# Fitting a minibinder to the helices of a MarR-type protein

A helical surface that mixes hydrophobic side chains with acidic and basic ones poses a chemical problem: a binder must cover the greasy parts without stripping water from charges it cannot pair. Here that surface belonged to an HTH marR-type domain-containing protein from Polynucleobacter, and the binder was a 65-residue minibinder. All structures and binding outcomes were computed, not measured.

Target: MERLAKTKQILQKSIALSAYIRFLHLIDVIDSTGGWKKLDPLEESLLNKLVLMATKQDEPILVKDLISIASIASQATLHGRVKSLERKGLINLIADQDDARKKHVYPTQLAMKRYEMLSDNFERALGSAEQAYAN

Starting binder: PTESEKAFEAMRPDFEAIGDDIIEKSKGDQTKLVAGLFDLKMAMMEVDSEKADEFMKEVIKKAKQ

Backbone model:
Amino acid sequence: MERLAKTKQILQKSIALSAYIRFLHLIDVIDSTGGWKKLDPLEESLLNKLVLMATKQDEPILVKDLISIASIASQATLHGRVKSLERKGLINLIADQDDARKKHVYPTQLAMKRYEMLSDNFERALGSAEQAYAN
Amino acid sequence: PTESEKAFEAMRPDFEAIGDDIIEKSKGDQTKLVAGLFDLKMAMMEVDSEKADEFMKEVIKKAKQ
């Protein structure tokens, strides 16, 4: 009886102190107070993927490559989310000089500000957990 | 109301004063604003999570004015 109650308490405490869960709350605060309109889950996935792709290659990123995430939504739906990100000022779409059907996608400075703020605050979620245990 | 709701309501004036202070002291520094509001949210969540979420909407609305 005492061991089961102690186990439940430890599990609940571990969940409440999870740095990743605290970071999810931090993301919500950042996206609610930032100078950008709030992202829906598909927009967030696309923007994250765009930034990750940009760190992997020097070549311009094509919209068709960005929306090739077939497992999360149709390409038509994802293309709609690309247009939504453009309307929110988070990406720029630039037509290829040689083929107007090809569009290059770039994150804007506003989008990169979001990732800067996430990075600047990432350690706070971790540091709060460390300070709780140090005392 | 539950015990956690009663506790939250008793502390609400303090949370409001803290939120106002964060907003005032973080003017022109978005990083300070985010850090302060995050800390406030975590403190309120320890008292009552639903009330914390509701109150955060009010604080964020003030911060954007």

Each variant was compared with the template, the best design up to that point. Replaced residues are always the binder's, and their contact partners the target's.

## 1. Asp39→Trp/Lys41→Ala

In the binder's second helix, Asp39 formed a salt bridge with Arg124, while Lys41 paired with Asp28 and hydrogen-bonded to His25. The variant was predicted to destabilize the complex severely. No reliable pose emerged, plausibly because both charge pairs were removed.

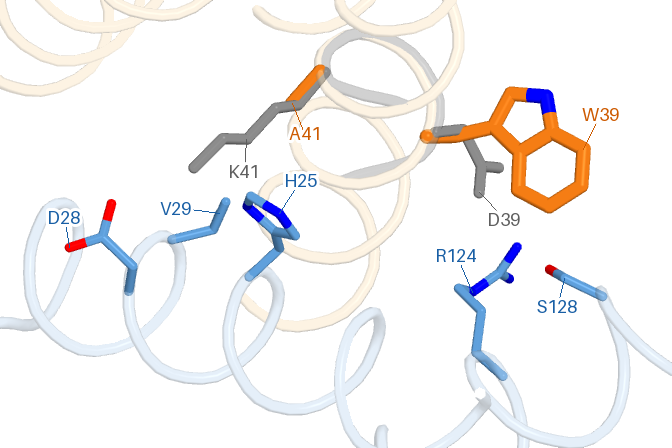
Asp39→Trp/Lys41→Ala overlaid on the template pose near target His25, Asp28 and Arg124, with old side chains gray, new ones orange and target residues blue. Each close-up shows one of several predicted models, with close polar atoms joined by dashes; the discussion ignores those that don't recur across predictions.

## 2. Ala35→Gly/Lys64→Asn

Ala35 rested against Arg124, and Lys64, in the third helix, touched Thr33 and hydrogen-bonded to the Ser32 backbone. This pair was computed to be favorable and became the template. Asn64 kept the backbone bond, while Gly35 only grazed the target. Binder Thr31 now met Asp120 and bonded through its backbone to Asn121, and binder Gln30 gained a hydrogen bond to Thr33. Losing a methyl group may have let the helix settle closer.

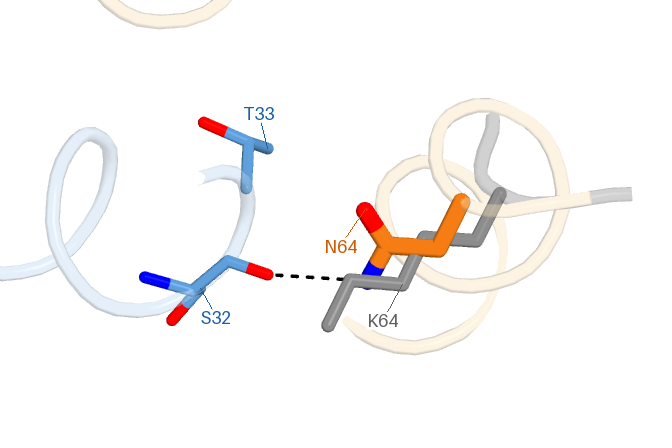
Lys64→Asn beside target Ser32 and Thr33.

## 3. Thr31→Gly/Met56→Gly

Thr31 held its new contacts with Asp120 and Asn121, whereas Met56, in the third helix, brushed Val29. The result was inferior by the score. The binder shifted, Gly31 scarcely reached Asn121, and Gly56 had no steady partner. Besides removing contacts, the glycines may have loosened their helices.

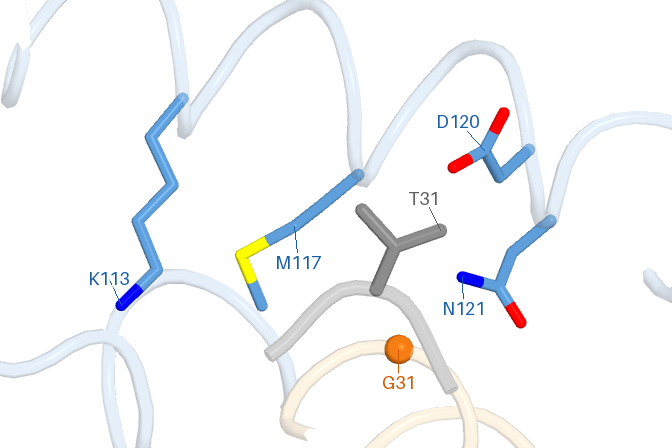
Thr31→Gly near target Asp120 and Asn121.

## 4. Thr31→Ala/Phe38→Tyr

Thr31 lay against Asp120, and Phe38 sat mid-interface among Arg22, His25, Leu26, Arg124 and Ala125. The replacements were predicted to destabilize the complex. In a shifted pose, Ala31 lost steady contact and Tyr38 no longer reached Ala125. Either deleting a hydroxyl at the polar patch or adding one among packed side chains could have been responsible.

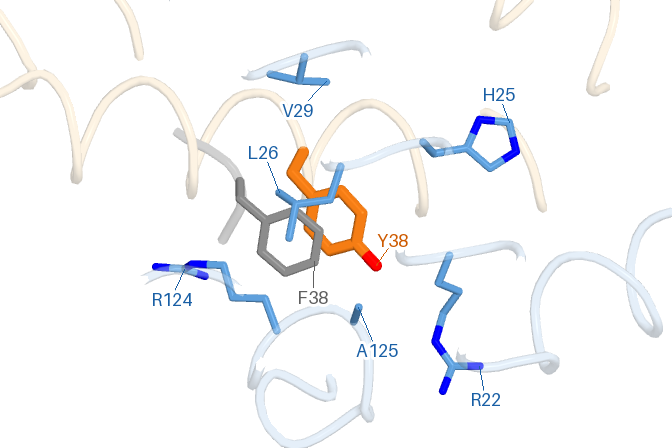
Phe38→Tyr among target Arg22, His25, Leu26, Arg124 and Ala125.

## 5. Phe38→Met/Ile60→Glu

Phe38 occupied the central pocket, and Ile60, in the third helix, leaned on Ser32 and Thr33. The computed effect was strongly unfavorable, with no dependable pose. Methionine lacks the ring's flat face, and glutamate probably put a charge where nonpolar packing had served.

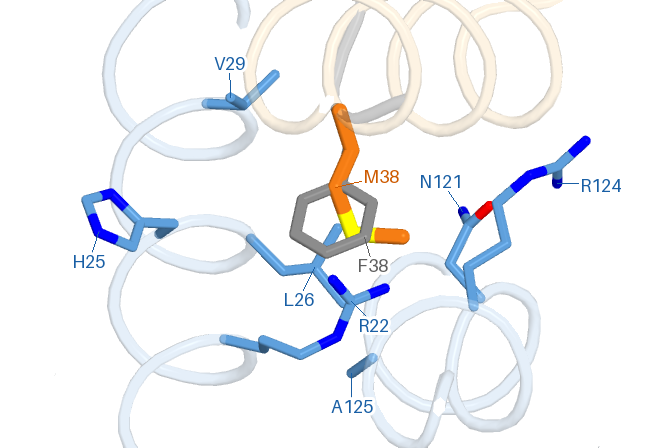
Phe38→Met overlaid on the template pose near target Arg22, Leu26 and Ala125.

## 6. Gly35→Asn/Leu37→Asn

Gly35 lay just within reach of Asn121 and Arg124, and Leu37 of Val29 and Thr33. By the score, this variant was far inferior. It could not be placed with confidence. Asparagine might have crowded position 35 or weakened the binder's hydrophobic packing at 37.

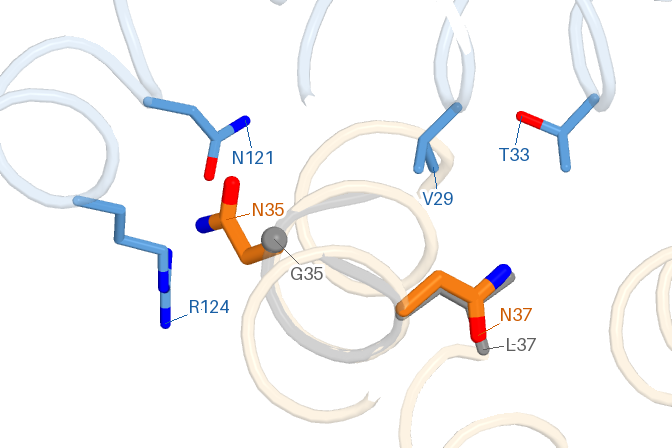
Gly35→Asn/Leu37→Asn overlaid on the template pose near target Val29, Thr33, Asn121 and Arg124.

## 7. Phe38→Val/Met56→Phe

Phe38 bridged two target helices, while Met56 only skimmed Val29. A large destabilization was predicted. Val38 lost Arg124 and Ala125, and the binder moved so that its Val34, Leu37, Val38 and Phe56 all met target Val29. Binder Asp39 gained a salt bridge to Arg22. These additions apparently could not replace a ring spanning both helices.

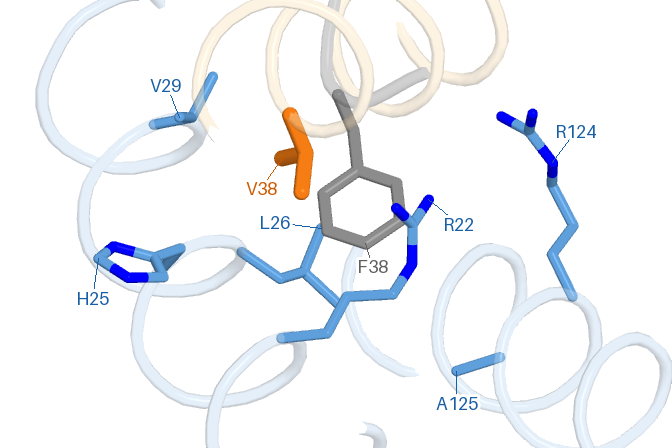
Phe38→Val near target Leu26, Val29, Arg124 and Ala125.

## 8. Val34→Ile/Asn64→Leu

Val34 packed against target Ile30, and Asn64 bonded to the Ser32 backbone. The combination was computed to be unfavorable. Ile34 also reached Met117, but Leu64 could not keep the hydrogen bond. The pose shifted and binder Thr31 lost Asp120 and Asn121, suggesting that extra bulk had displaced polar contacts.

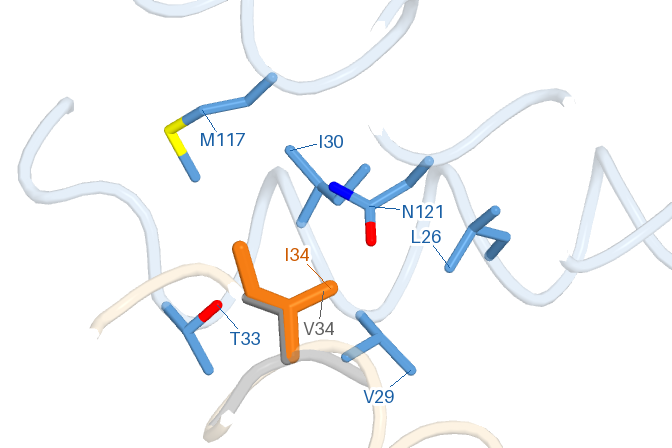
Val34→Ile near target Ile30 and Met117, with the old binder overlaid on the new pose.

## 9. Gln30→His/Val34→Ile

Gln30 hydrogen-bonded to Thr33 and touched Met117, while Val34 sat against target Ile30. The variant proved inferior by the score. His30 retained only the bond to Thr33's backbone, and Ile34 added Val29 and Asn121. Binder Thr31 again lost its bond to Asn121, hinting that isoleucine propped this region apart.

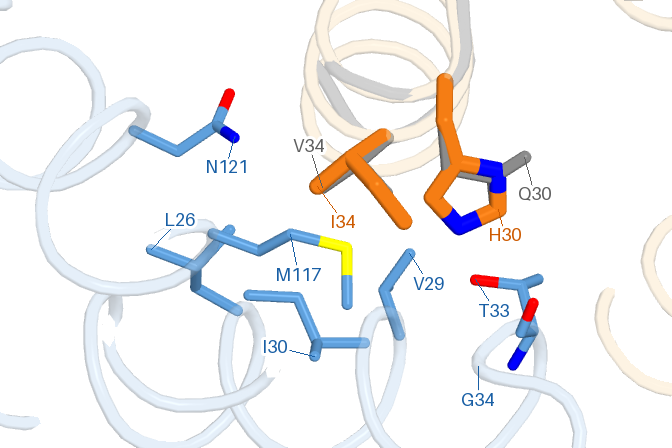
Gln30→His/Val34→Ile near target Ile30, Thr33 and Asn121, with the old binder overlaid on the new pose.

## 10. Asp39→Trp/Asn64→Gln

Asp39 paired with Arg124, and Asn64 with the Ser32 backbone. These replacements were predicted to destabilize the complex greatly, leaving no trustworthy pose. Both Trp39 variants had now behaved this way, which pointed toward the lost salt bridge or the indole's bulk, though neither tested tryptophan alone.

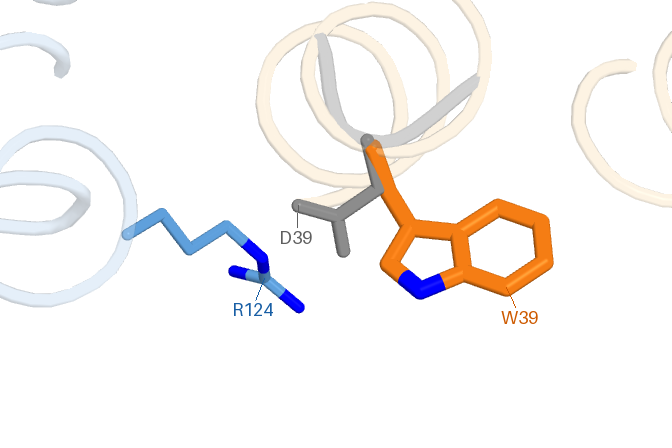
Asp39→Trp overlaid on the template pose beside target Arg124.

## 11. Lys41→Ile/Met56→His

Lys41 engaged His25 and Asp28, and Met56 lightly touched Val29. The outcome was computed to be highly unfavorable, and the binder's position was uncertain. Like alanine earlier, isoleucine offered neither charge nor hydrogen bond, a likely cost to which His56 may have added.

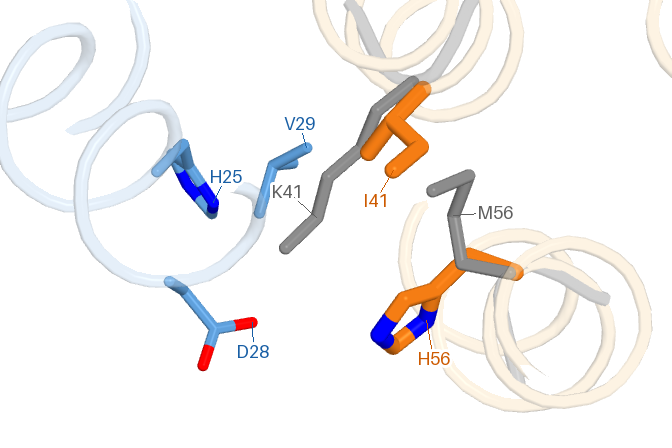
Lys41→Ile/Met56→His overlaid on the template pose near target His25, Asp28 and Val29.

## 12. Thr31→Val/Met42→Tyr

Thr31 contacted Asp120 and Asn121, while Met42 lay across Arg22 and His25. This pair fell far below the template by the score and gave no credible pose. Valine put a methyl in place of a hydroxyl near a carboxylate, and rigid tyrosine may not have fitted methionine's space.

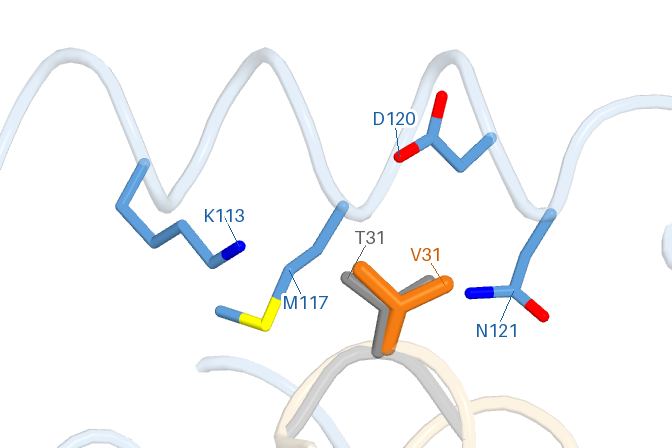
Thr31→Val overlaid on the template pose near target Asp120 and Asn121.

## 13. Gln30→Met/Thr31→Ser

Gln30 hydrogen-bonded to Thr33, and Thr31 touched Asp120 without bonding to it. The variant was predicted to stabilize the complex and became the template. Ser31 hydrogen-bonded to Asp120 and kept the backbone bond to Asn121. As the pose shifted, binder Met30 and Leu33 packed against Thr33 and binder Val34 against Met117, while Asn64 lost its bond to Ser32. A less hindered hydroxyl plausibly suited the carboxylate, although Met30 may have shared the credit.

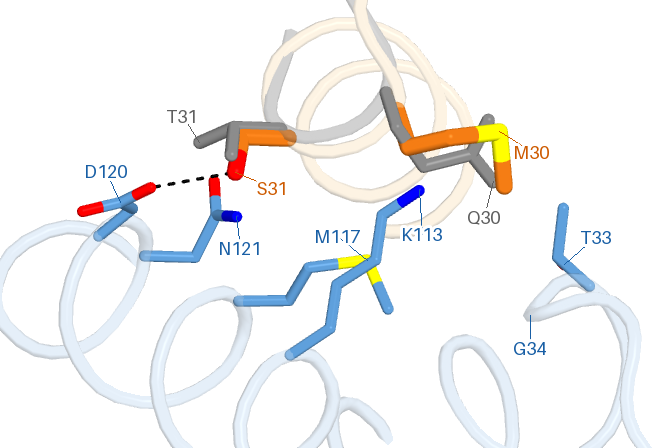
Gln30→Met/Thr31→Ser near target Thr33, Asp120 and Asn121, with the old binder overlaid on the new pose.

## 14. Met45→Leu/Asp53→Glu

Met45 rested on His25, and Asp53, in the third helix, had no steady partner. The pair was superior by the score and was carried forward. In an adjusted pose, Leu45 still covered His25, while Glu53 approached the like-charged Asp28. These contacts did not explain the gain, though glutamate generally suits helices better than aspartate.

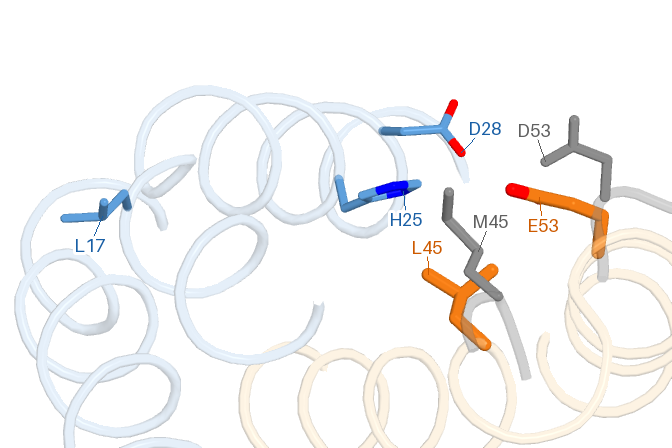
Met45→Leu/Asp53→Glu near target His25 and Asp28.

## 15. Phe38→Met/Asn64→Leu

Phe38 still filled its pocket, whereas Asn64 now only grazed Ser32 and Thr33. The computed result was very unfavorable. Met38 lost His25, Leu64 scarcely reached Thr33, and binder Met30 left Thr33, despite new contacts between the first helix and target Arg3 and Ile10. With little to lose at position 64, the missing ring was the likelier cause.

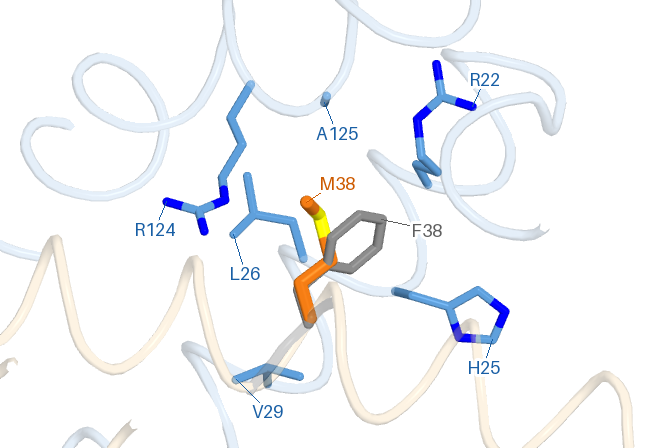
Phe38→Met near target Arg22, His25 and Leu26, with the old binder overlaid on the new pose.

## 16. Pro1→Met/Ala43→Gln

Neither Pro1, at the N-terminus, nor Ala43, in the second helix, touched the target consistently. The replacements were computed to be favorable and joined the template. Met1 and Gln43 made no steady contact either, so the interface offered no explanation.

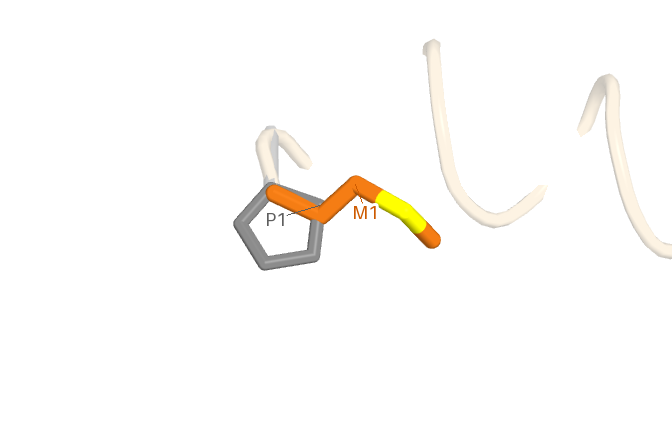
Pro1→Met with the old binder overlaid on the new pose and no target residue close enough to draw.

## 17. Gly35→Phe/Leu37→Phe

Gly35 skirted Asn121 and Arg124, and Leu37 skirted Val29 and Thr33. The complex was predicted to be heavily destabilized. Phe35 packed against Arg124 and Phe37 against Thr33, but binder Ser31 lost its hold on Asp120 and Asn121. The rings probably wedged the helix away from that patch.

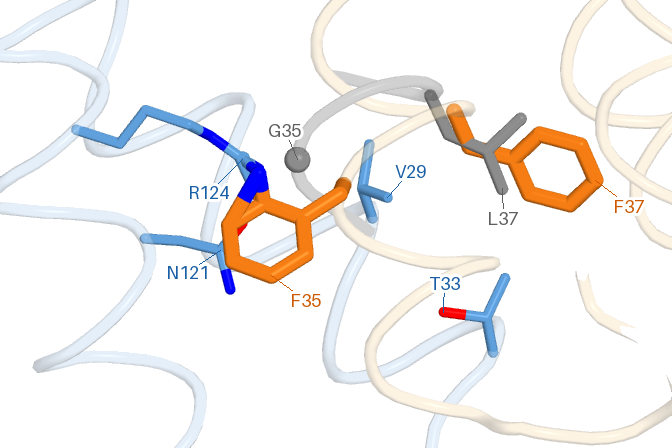
Gly35→Phe/Leu37→Phe near target Val29, Thr33, Asn121 and Arg124.

## The final design

Variant 16 was the best overall, far superior to the start by the score and with a confidently predicted interface. It carried Pro1→Met/Gln30→Met/Thr31→Ser/Ala35→Gly/Ala43→Gln/Met45→Leu/Asp53→Glu/Lys64→Asn.

Final binder: MTESEKAFEAMRPDFEAIGDDIIEKSKGDMSKLVGGLFDLKMQMLEVDSEKAEEFMKEVIKKANQ

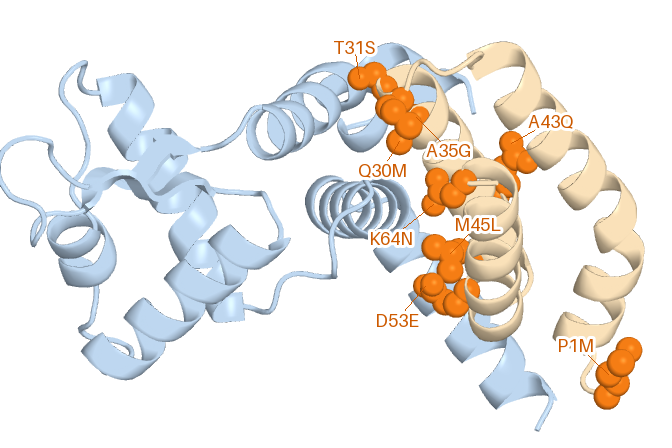
The final complex, with the target pale blue, the binder pale orange and side chains differing from the start as orange spheres.

## What the predictions favored

Because replacements came in pairs, preferences at single positions remain inferences. The predictions favored a second helix anchored by Phe38 between target Leu26 and Ala125, flanked by an acid at 39 for Arg124 and a lysine at 41 for His25 and Asp28. They also favored a small hydroxyl side chain at 31 for Asp120, compact valine at 34 against target Ile30 and Met117, and glycine at 35. Aliphatic side chains completed the interface, with binder Met30 and Leu33 on Thr33, Met42 and Leu45 on His25, and Ile60 on Ser32.

The changes to avoid were replacing Phe38, removing either salt bridge, dropping the hydroxyl at 31, and enlarging 34 or 35. Added packing was repeatedly computed to be a poor trade when the contacts with target Asp120 and Asn121 were lost along the way.